The target is GEO12033p1, from Endopterygota.

Target sequence: MGTRKKGLEFAKHITEIINKSTGFESHLQKVKIVDGGDGACTAELKVDQDHVNLYKFLHGGYIMTLVDLITTYALMSKPCHPGVSVDLSVNFLNGAKLGDDVVIQANLSKVGKYLAFIDCTLKHKKDDLVIAKGTHLKYIKFD

Starting binder sequence: LSKAEIKAEAELLIKFAKVLIRYFKQLNKAVGGDPDLEEIISYLEEMLKDLQKGDSTEQEVSEYTEVVKAAMLLAALAQ

This is the structural model for those sequences.
């Protein structure tokens, strides 16, 4: 038995577990985390068929899911336990269409002993037009 | 890359490992046991033990960082 020192192979193994999932998370496989650490996370998404409503606009529920994922990753990048959601709120400001490139940017605004507040903004990559603004309140008390 | 910088990154990885191990153990218990989670927990515990020796190389720290990033994504998706 012995410690495997090939961490890159194990990182790929974890990624394979994610990519084989068939649950709701399979709809997040096209989200790319492009930067992150110390309470921040930037991700990108090209809007695809799986992400749109009947009229081919980025679905509001999917936007909520992006806020949930990317704010949680930002919190964990501190490092911090992912916690549990207390409140997840989004203001929908502009649409995005099939084929648009979207940037999701989350920042930890406050971390206390019991609660964390994370802000999130979704923007069009092309012109920085704001699609949505979100906040996530998480309970993080873990010894 | 100085020896002090490598040590600082290793100490940050120790913090990540402790948090991830705690979370994945809680998740593993909640789902009634999962072979993939058990394997991830085992690897992270060995990684933590190795990092705590205080002699990690730059290459080891770099590779452990990739493990932490992948594990964080899995944890964020599971939450």
């Amino acid at each position: 038995m012995g410690t495997r020192k090939k961490g890159l192979e194990f990182a790929k193994h974890i990624t394979e577990i994610i990519n084989k999932s068939t649950g709701f998370e399979s709809h997040l496989q096209k989200v790319k985390i492009v930067d992150g650490g110390d309470g921040a996370c930037t991700a990108e998404l090209k809007v695809d068929q799986d992400h749109v409503n009947l009229y081919k606009f980025l679905h509001g529920g999917y936007i909520m899911t992006l806020v949930d994922l990317i704010t949680t990753y930002a919190l964990m990048s501190k490092p911090c336990h992912p916690g549990v959601s207390v409140d997840l709120s989004v203001n929908f400001l502009n649409g995005a269409k099939l084929g648009d490139d979207v940037v999701i940017q989350a920042n930890l605004s406050k971390v206390g002993k019991y609660l964390a507040f994370i802000d999130c903004t979704l923007k069009h990559k092309k012109d920085d037009l704001v699609i949505a603004k979100g906040t996530h309140l998480k309970y993080i008390k873990f010894d | 890359l100085s020896k002090a910088e490598i040590k600082a990154e290793a100490e940050l990885l120790i913090k990540f490992a402790k948090v991830l191990i705690r979370y994945f153990k809680q998740l593993n218990k909640a789902v009634g046991g999962d072979p993939d989670l058990e394997e991830i927990i085992s690897y992270l515990e060995e990684m933590l033990k190795d990092l705590q020796k205080g002699d990690s190389t730059e290459q080891e720290v770099s590779e452990y960082t990739e493990v932490v990033k992948a594990a964080m994504l899995l944890a964020a998706l599971a939450q």

All structures and binding changes here come from computer predictions, not measurements.

## Mutant 1

The binder changes Q to E at position 26 (helix 1) and E to R at position 63 (helix 3). Predicted affinity decreases sharply, and the model cannot place the binder reliably. In the parent, Q26 hydrogen-bonds to target H81, and E63 to the backbone of target G7. Arginine cannot accept hydrogen bonds as glutamate does, though either mutation could be responsible.

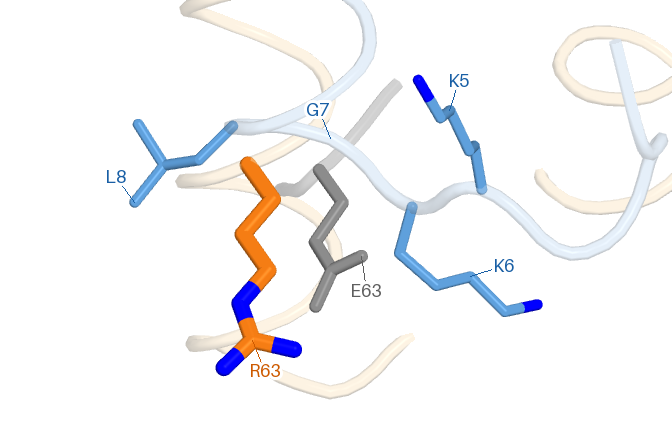
E to R at position 63 near target G7 and L8, with the old side chain gray, the new one orange and target residues blue. Dashes in these pictures mark polar contacts in a single prediction; the text follows the consensus of the predictions, so the two can differ.

## Mutant 2

K to E at position 15 (helix 1) and E to D at position 60 (helix 3) are predicted to stabilize the complex. Residue 15 only grazes target P79 in both forms, and residue 60 has no lasting partner, so contacts do not explain the gain. Both mutations carry forward into the new parent.

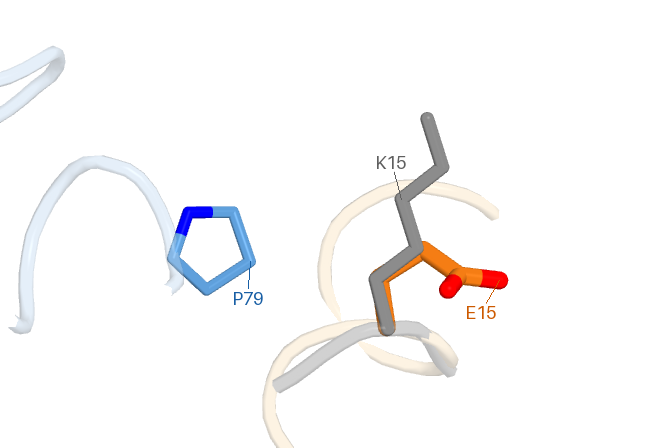
K to E at position 15, beside target P79.

## Mutant 3

Combining Y to D at position 43 (helix 2) with L to F at position 73 (helix 3) is computed to be highly unfavorable. Binder F73 reaches beyond target I18 to I33, L69 and Y73. However, residue 43 loses its hydrogen bond to the target's G7 backbone, and binder E39 and I40 leave target F10. Loosening helix 2 may outweigh the added packing.

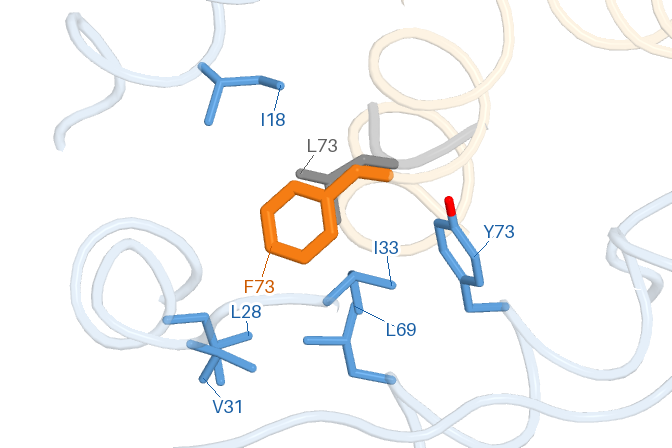
L to F at position 73, with target I18, I33, L69 and Y73.

## Mutant 4

With E to Q at position 15 and A to L at position 76 (helix 3), predicted affinity drops steeply. Binder Q15 rests against target P79, and L76 adds target L69 to the alanine's contact with T72. Meanwhile, binder A75 loses target M76, and binder L77 loses target L28 and L69. The larger side chain at 76 may displace its neighbors.

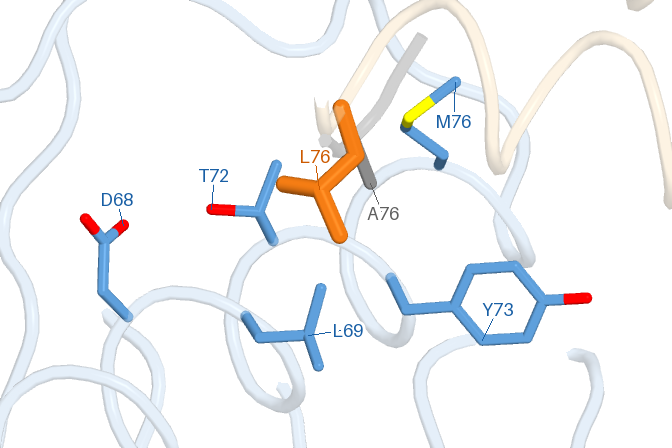
A to L at position 76, near target L69, T72 and M76.

## Mutant 5

Helix 3 takes M to I at position 72 and L to E at position 77, which are predicted to destabilize the complex severely. Residue 72 keeps target Y73 and M76 but loses S77. Binder L77 nestles among target I18, E25, L28 and L69, whereas glutamate retains only L28. A mostly hydrophobic pocket bordered by an acid probably suits a carboxylate poorly. The parent stays.

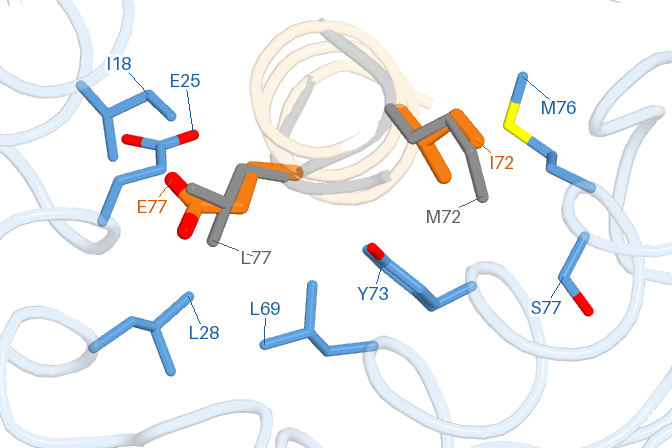
M to I at position 72 and L to E at position 77, with target I18, E25, L28, L69, Y73 and M76.

## Mutant 6

Predicted affinity decreases with R to E at position 22 (helix 1) and Q to D at position 79 (the C-terminus). Binder Q79 hydrogen-bonds to target D68 and K138. Aspartate makes a salt bridge with K138 but sits near the acidic D68. Likewise, E22 lies near target D143, which the arginine only brushes. Repulsion at either site could explain the loss.

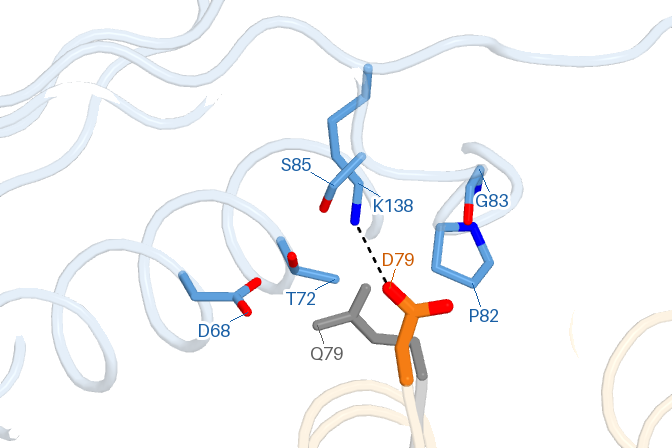
Q to D at position 79, with target D68 and K138.

## Mutant 7

I to K at position 40 (helix 2) and A to G at position 71 (helix 3) are computed to be very unfavorable, leaving no trustworthy binding geometry. In the parent, I40 lies against target F10 and I14, while A71 skims I14. Lysine would bring charge to this oily patch, and glycine could weaken the helix.

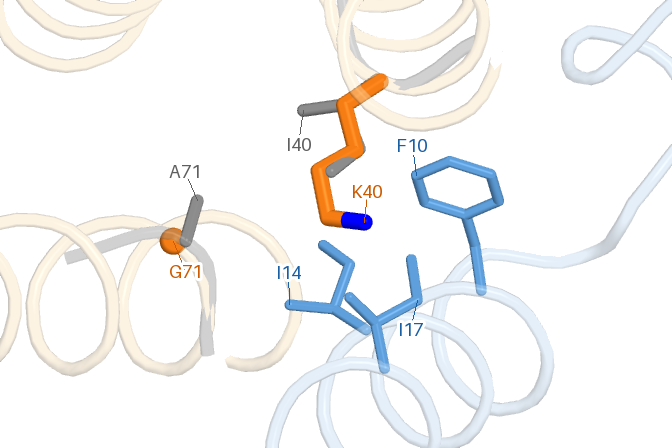
I to K at position 40 and A to G at position 71, overlaid on the parent's pose near target F10 and I14.

## Mutant 8

A large decrease in predicted affinity follows E to D at position 66 and L to V at position 74, both in helix 3. Residue 66 slips from packing against target L8 to grazing it, and residue 74 keeps target I18 but loses I14. Both replacements are shorter, so reach seems to matter here.

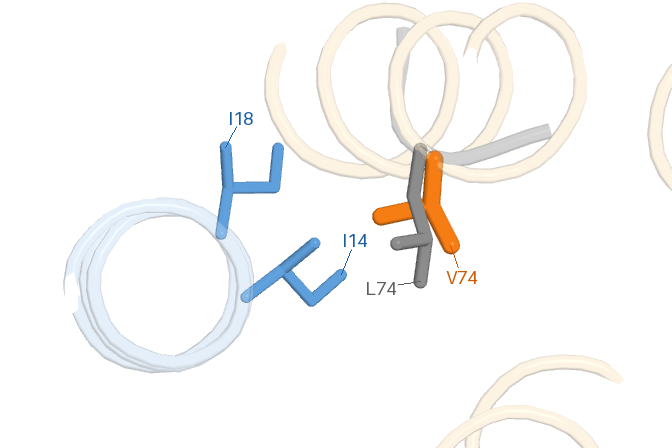
L to V at position 74, beside target I14 and I18.

## Mutant 9

In helix 3, A to I at position 70 and A to Q at position 75 are predicted to destabilize the complex greatly, and the binder's placement becomes uncertain. The parent's A70 fits against target A11 and I14, and its A75 against target M76. Larger side chains may crowd these close approaches.

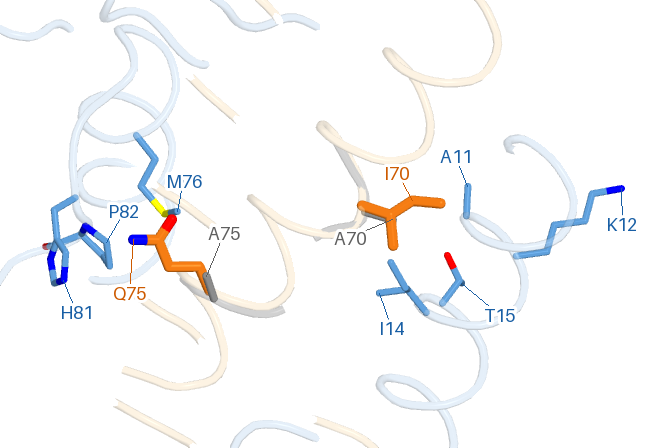
A to I at position 70 and A to Q at position 75, overlaid on the parent's pose near target A11, I14 and M76.

## Mutant 10

Y to F at position 43, together with A to L at position 76, is computed to be unfavorable. Binder F43 touches target T3, K6 and F10 but lacks the hydroxyl to hydrogen-bond with G7. Leucine 76 adds target L69, Y73 and M76, yet binder A75 and L77 lose the same partners as in mutant 4, again suggesting crowding.

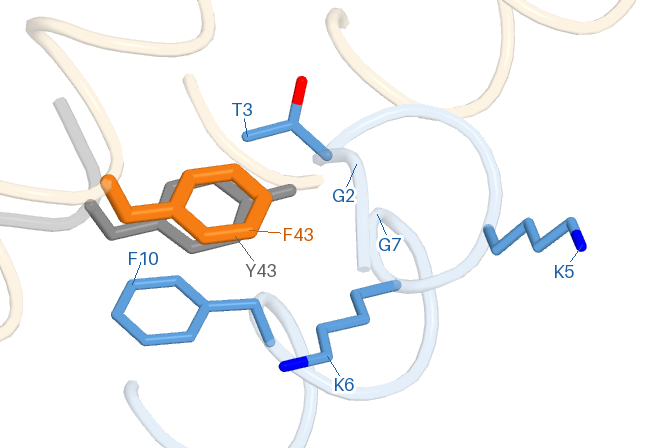
Y to F at position 43, with target T3, K6, G7 and F10.

## Mutant 11

Predicted affinity falls with R to S at position 22 and A to L at position 70. Serine gives up the arginine's faint contact with target F142 and D143. Binder L70 keeps target A11 and I14, but binder I40 loses I14, and binder E63 loses a hydrogen bond to the target's L8 backbone. The added bulk may shift the surrounding interface.

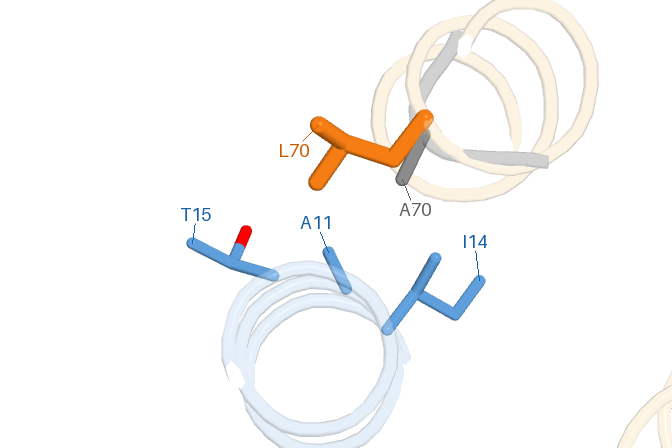
A to L at position 70, against target A11 and I14.

## Mutant 12

The binder takes F to H at position 16 (helix 1) and S to E at position 42 (helix 2), and predicted affinity increases. Histidine meets target S77 and P79 just as phenylalanine does, while residue 42 loses a marginal contact with target M1. The contacts offer no clear explanation. This mutant becomes the parent.

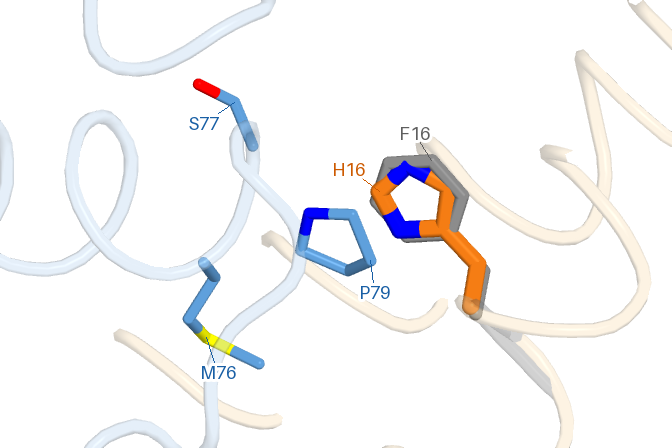
F to H at position 16, beside target S77 and P79.

## Mutant 13

Y to E at position 43 and S to E at position 56 (a loop) are predicted to destabilize the complex. In this parent, Y43 hydrogen-bonds to the backbone of target T3 and G7. Glutamate loses those bonds and keeps only its contact with target F10, a plausible cause. Residue 56 merely stops brushing target R4.

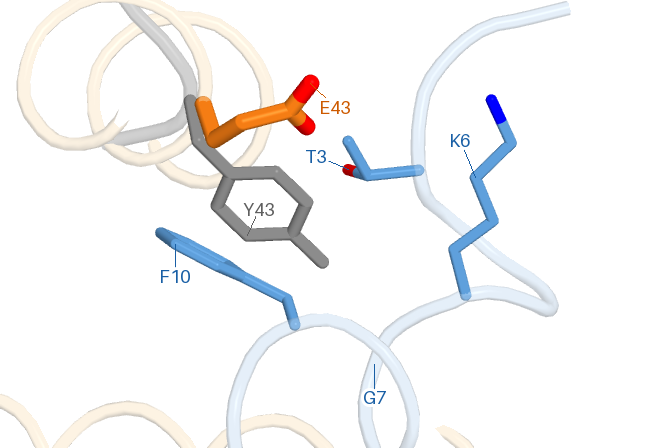
Y to E at position 43, with target T3, G7 and F10.

## Mutant 14

Pairing Y to W at position 43 with E to R at position 66 lowers predicted affinity. Tryptophan covers target R4, G7 and F10 without the tyrosine's backbone hydrogen bonds. Binder R66 still touches target L8, but binder E63 loses its hold there. An aromatic ring alone seems insufficient at 43, although the arginine may share the blame.

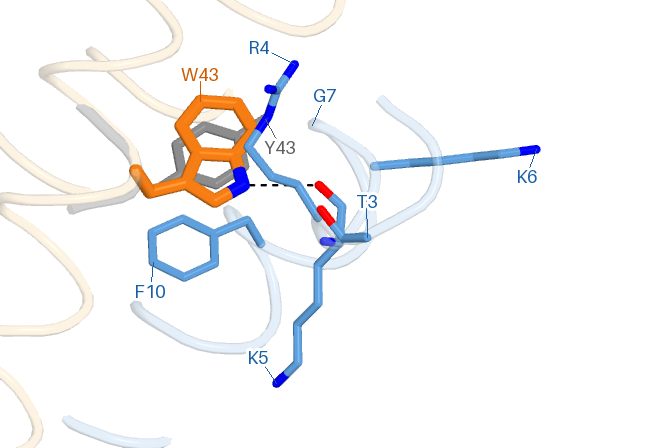
Y to W at position 43, with target R4, G7 and F10.

## Mutant 15

H to F at position 16 and E to Q at position 63 are computed to be unfavorable. Residue 16 keeps target S77 and P79. Binder Q63 preserves the hydrogen bonds to the target's G7 and L8 backbone but stops packing against L8. Losing the negative charge near this basic stretch may matter, as may undoing part of mutant 12.

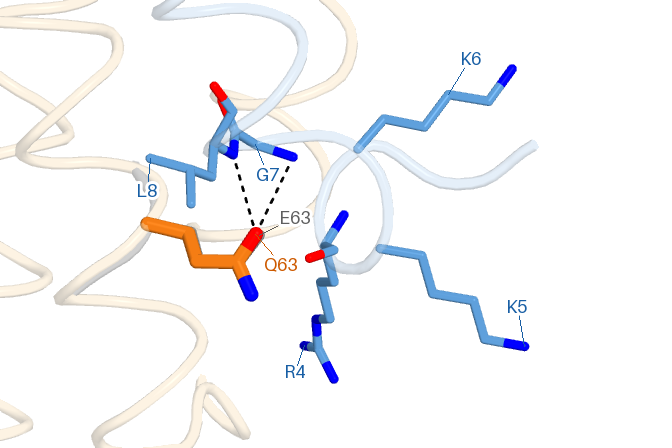
E to Q at position 63, near target G7 and L8.

## Mutant 16

R to N at position 22 and A to S at position 70 leave predicted affinity essentially unchanged. Residue 22 trades packing against target F142 for a light touch on H81. Serine keeps target A11 and I14 and adds a hydrogen bond to the A11 backbone, so a small polar residue appears to fit. The parent is retained.

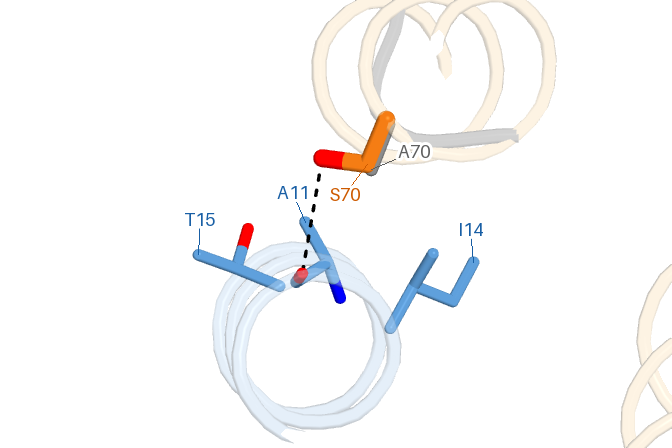
A to S at position 70, beside target A11 and I14.

## Mutant 17

With E to R at position 63 and A to D at position 75, predicted affinity decreases drastically, and no dependable pose emerges, as in mutant 1. Arginine would forfeit the glutamate's hydrogen bonds to target G7 and L8, while aspartate would put a charge against target M76.

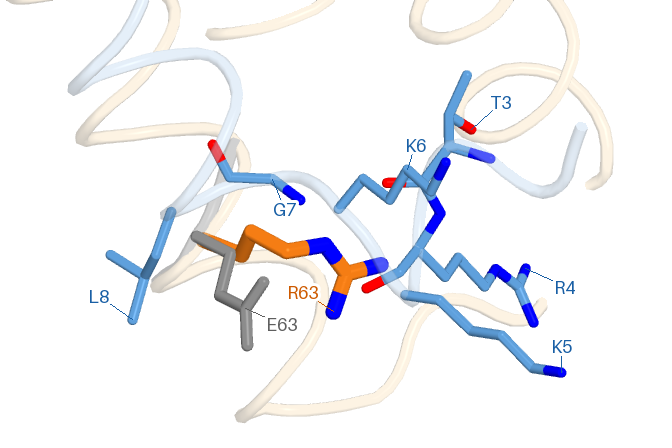
E to R at position 63, overlaid on the parent's pose near target G7 and L8.

## What the target wants

The best design is mutant 12, with predicted affinity far above the start. It carries K to E at position 15, F to H at 16, S to E at 42 and E to D at 60.

Final binder sequence: LSKAEIKAEAELLIEHAKVLIRYFKQLNKAVGGDPDLEEIIEYLEEMLKDLQKGDSTEQDVSEYTEVVKAAMLLAALAQ

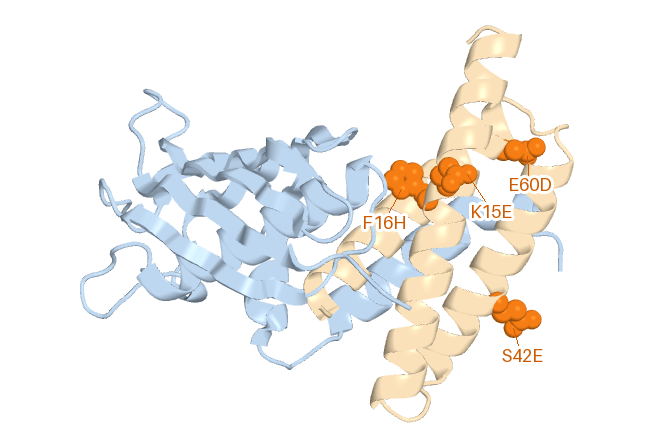
The final complex, with the target pale blue, the binder pale orange and the mutated side chains as orange spheres.

Every mutant pairs two mutations, so single-position preferences are inferences. The predictions favor a hydrophobic center, with binder I40, V67, M72, L73, L74 and L77 covering target F10, I14, I18, L28, L69 and M76. They favor small residues at binder positions 70, 75 and 76.

Around this center, the predictions favor tyrosine at 43 and glutamate at 63, both hydrogen-bonding to the target's N-terminal backbone, and glutamine at 79 bridging target D68 and K138. In the final model, binder D50, D55 and D60 also form salt bridges with target R4, while binder H16, V19, Y23 and Q26 line the target's S77 to P82 stretch.

The predictions disfavor charge at binder positions 40, 75 and 77, bulk at 70, 75 and 76, shorter side chains at 66 and 74, arginine at 63, and acids beside target D68 or D143.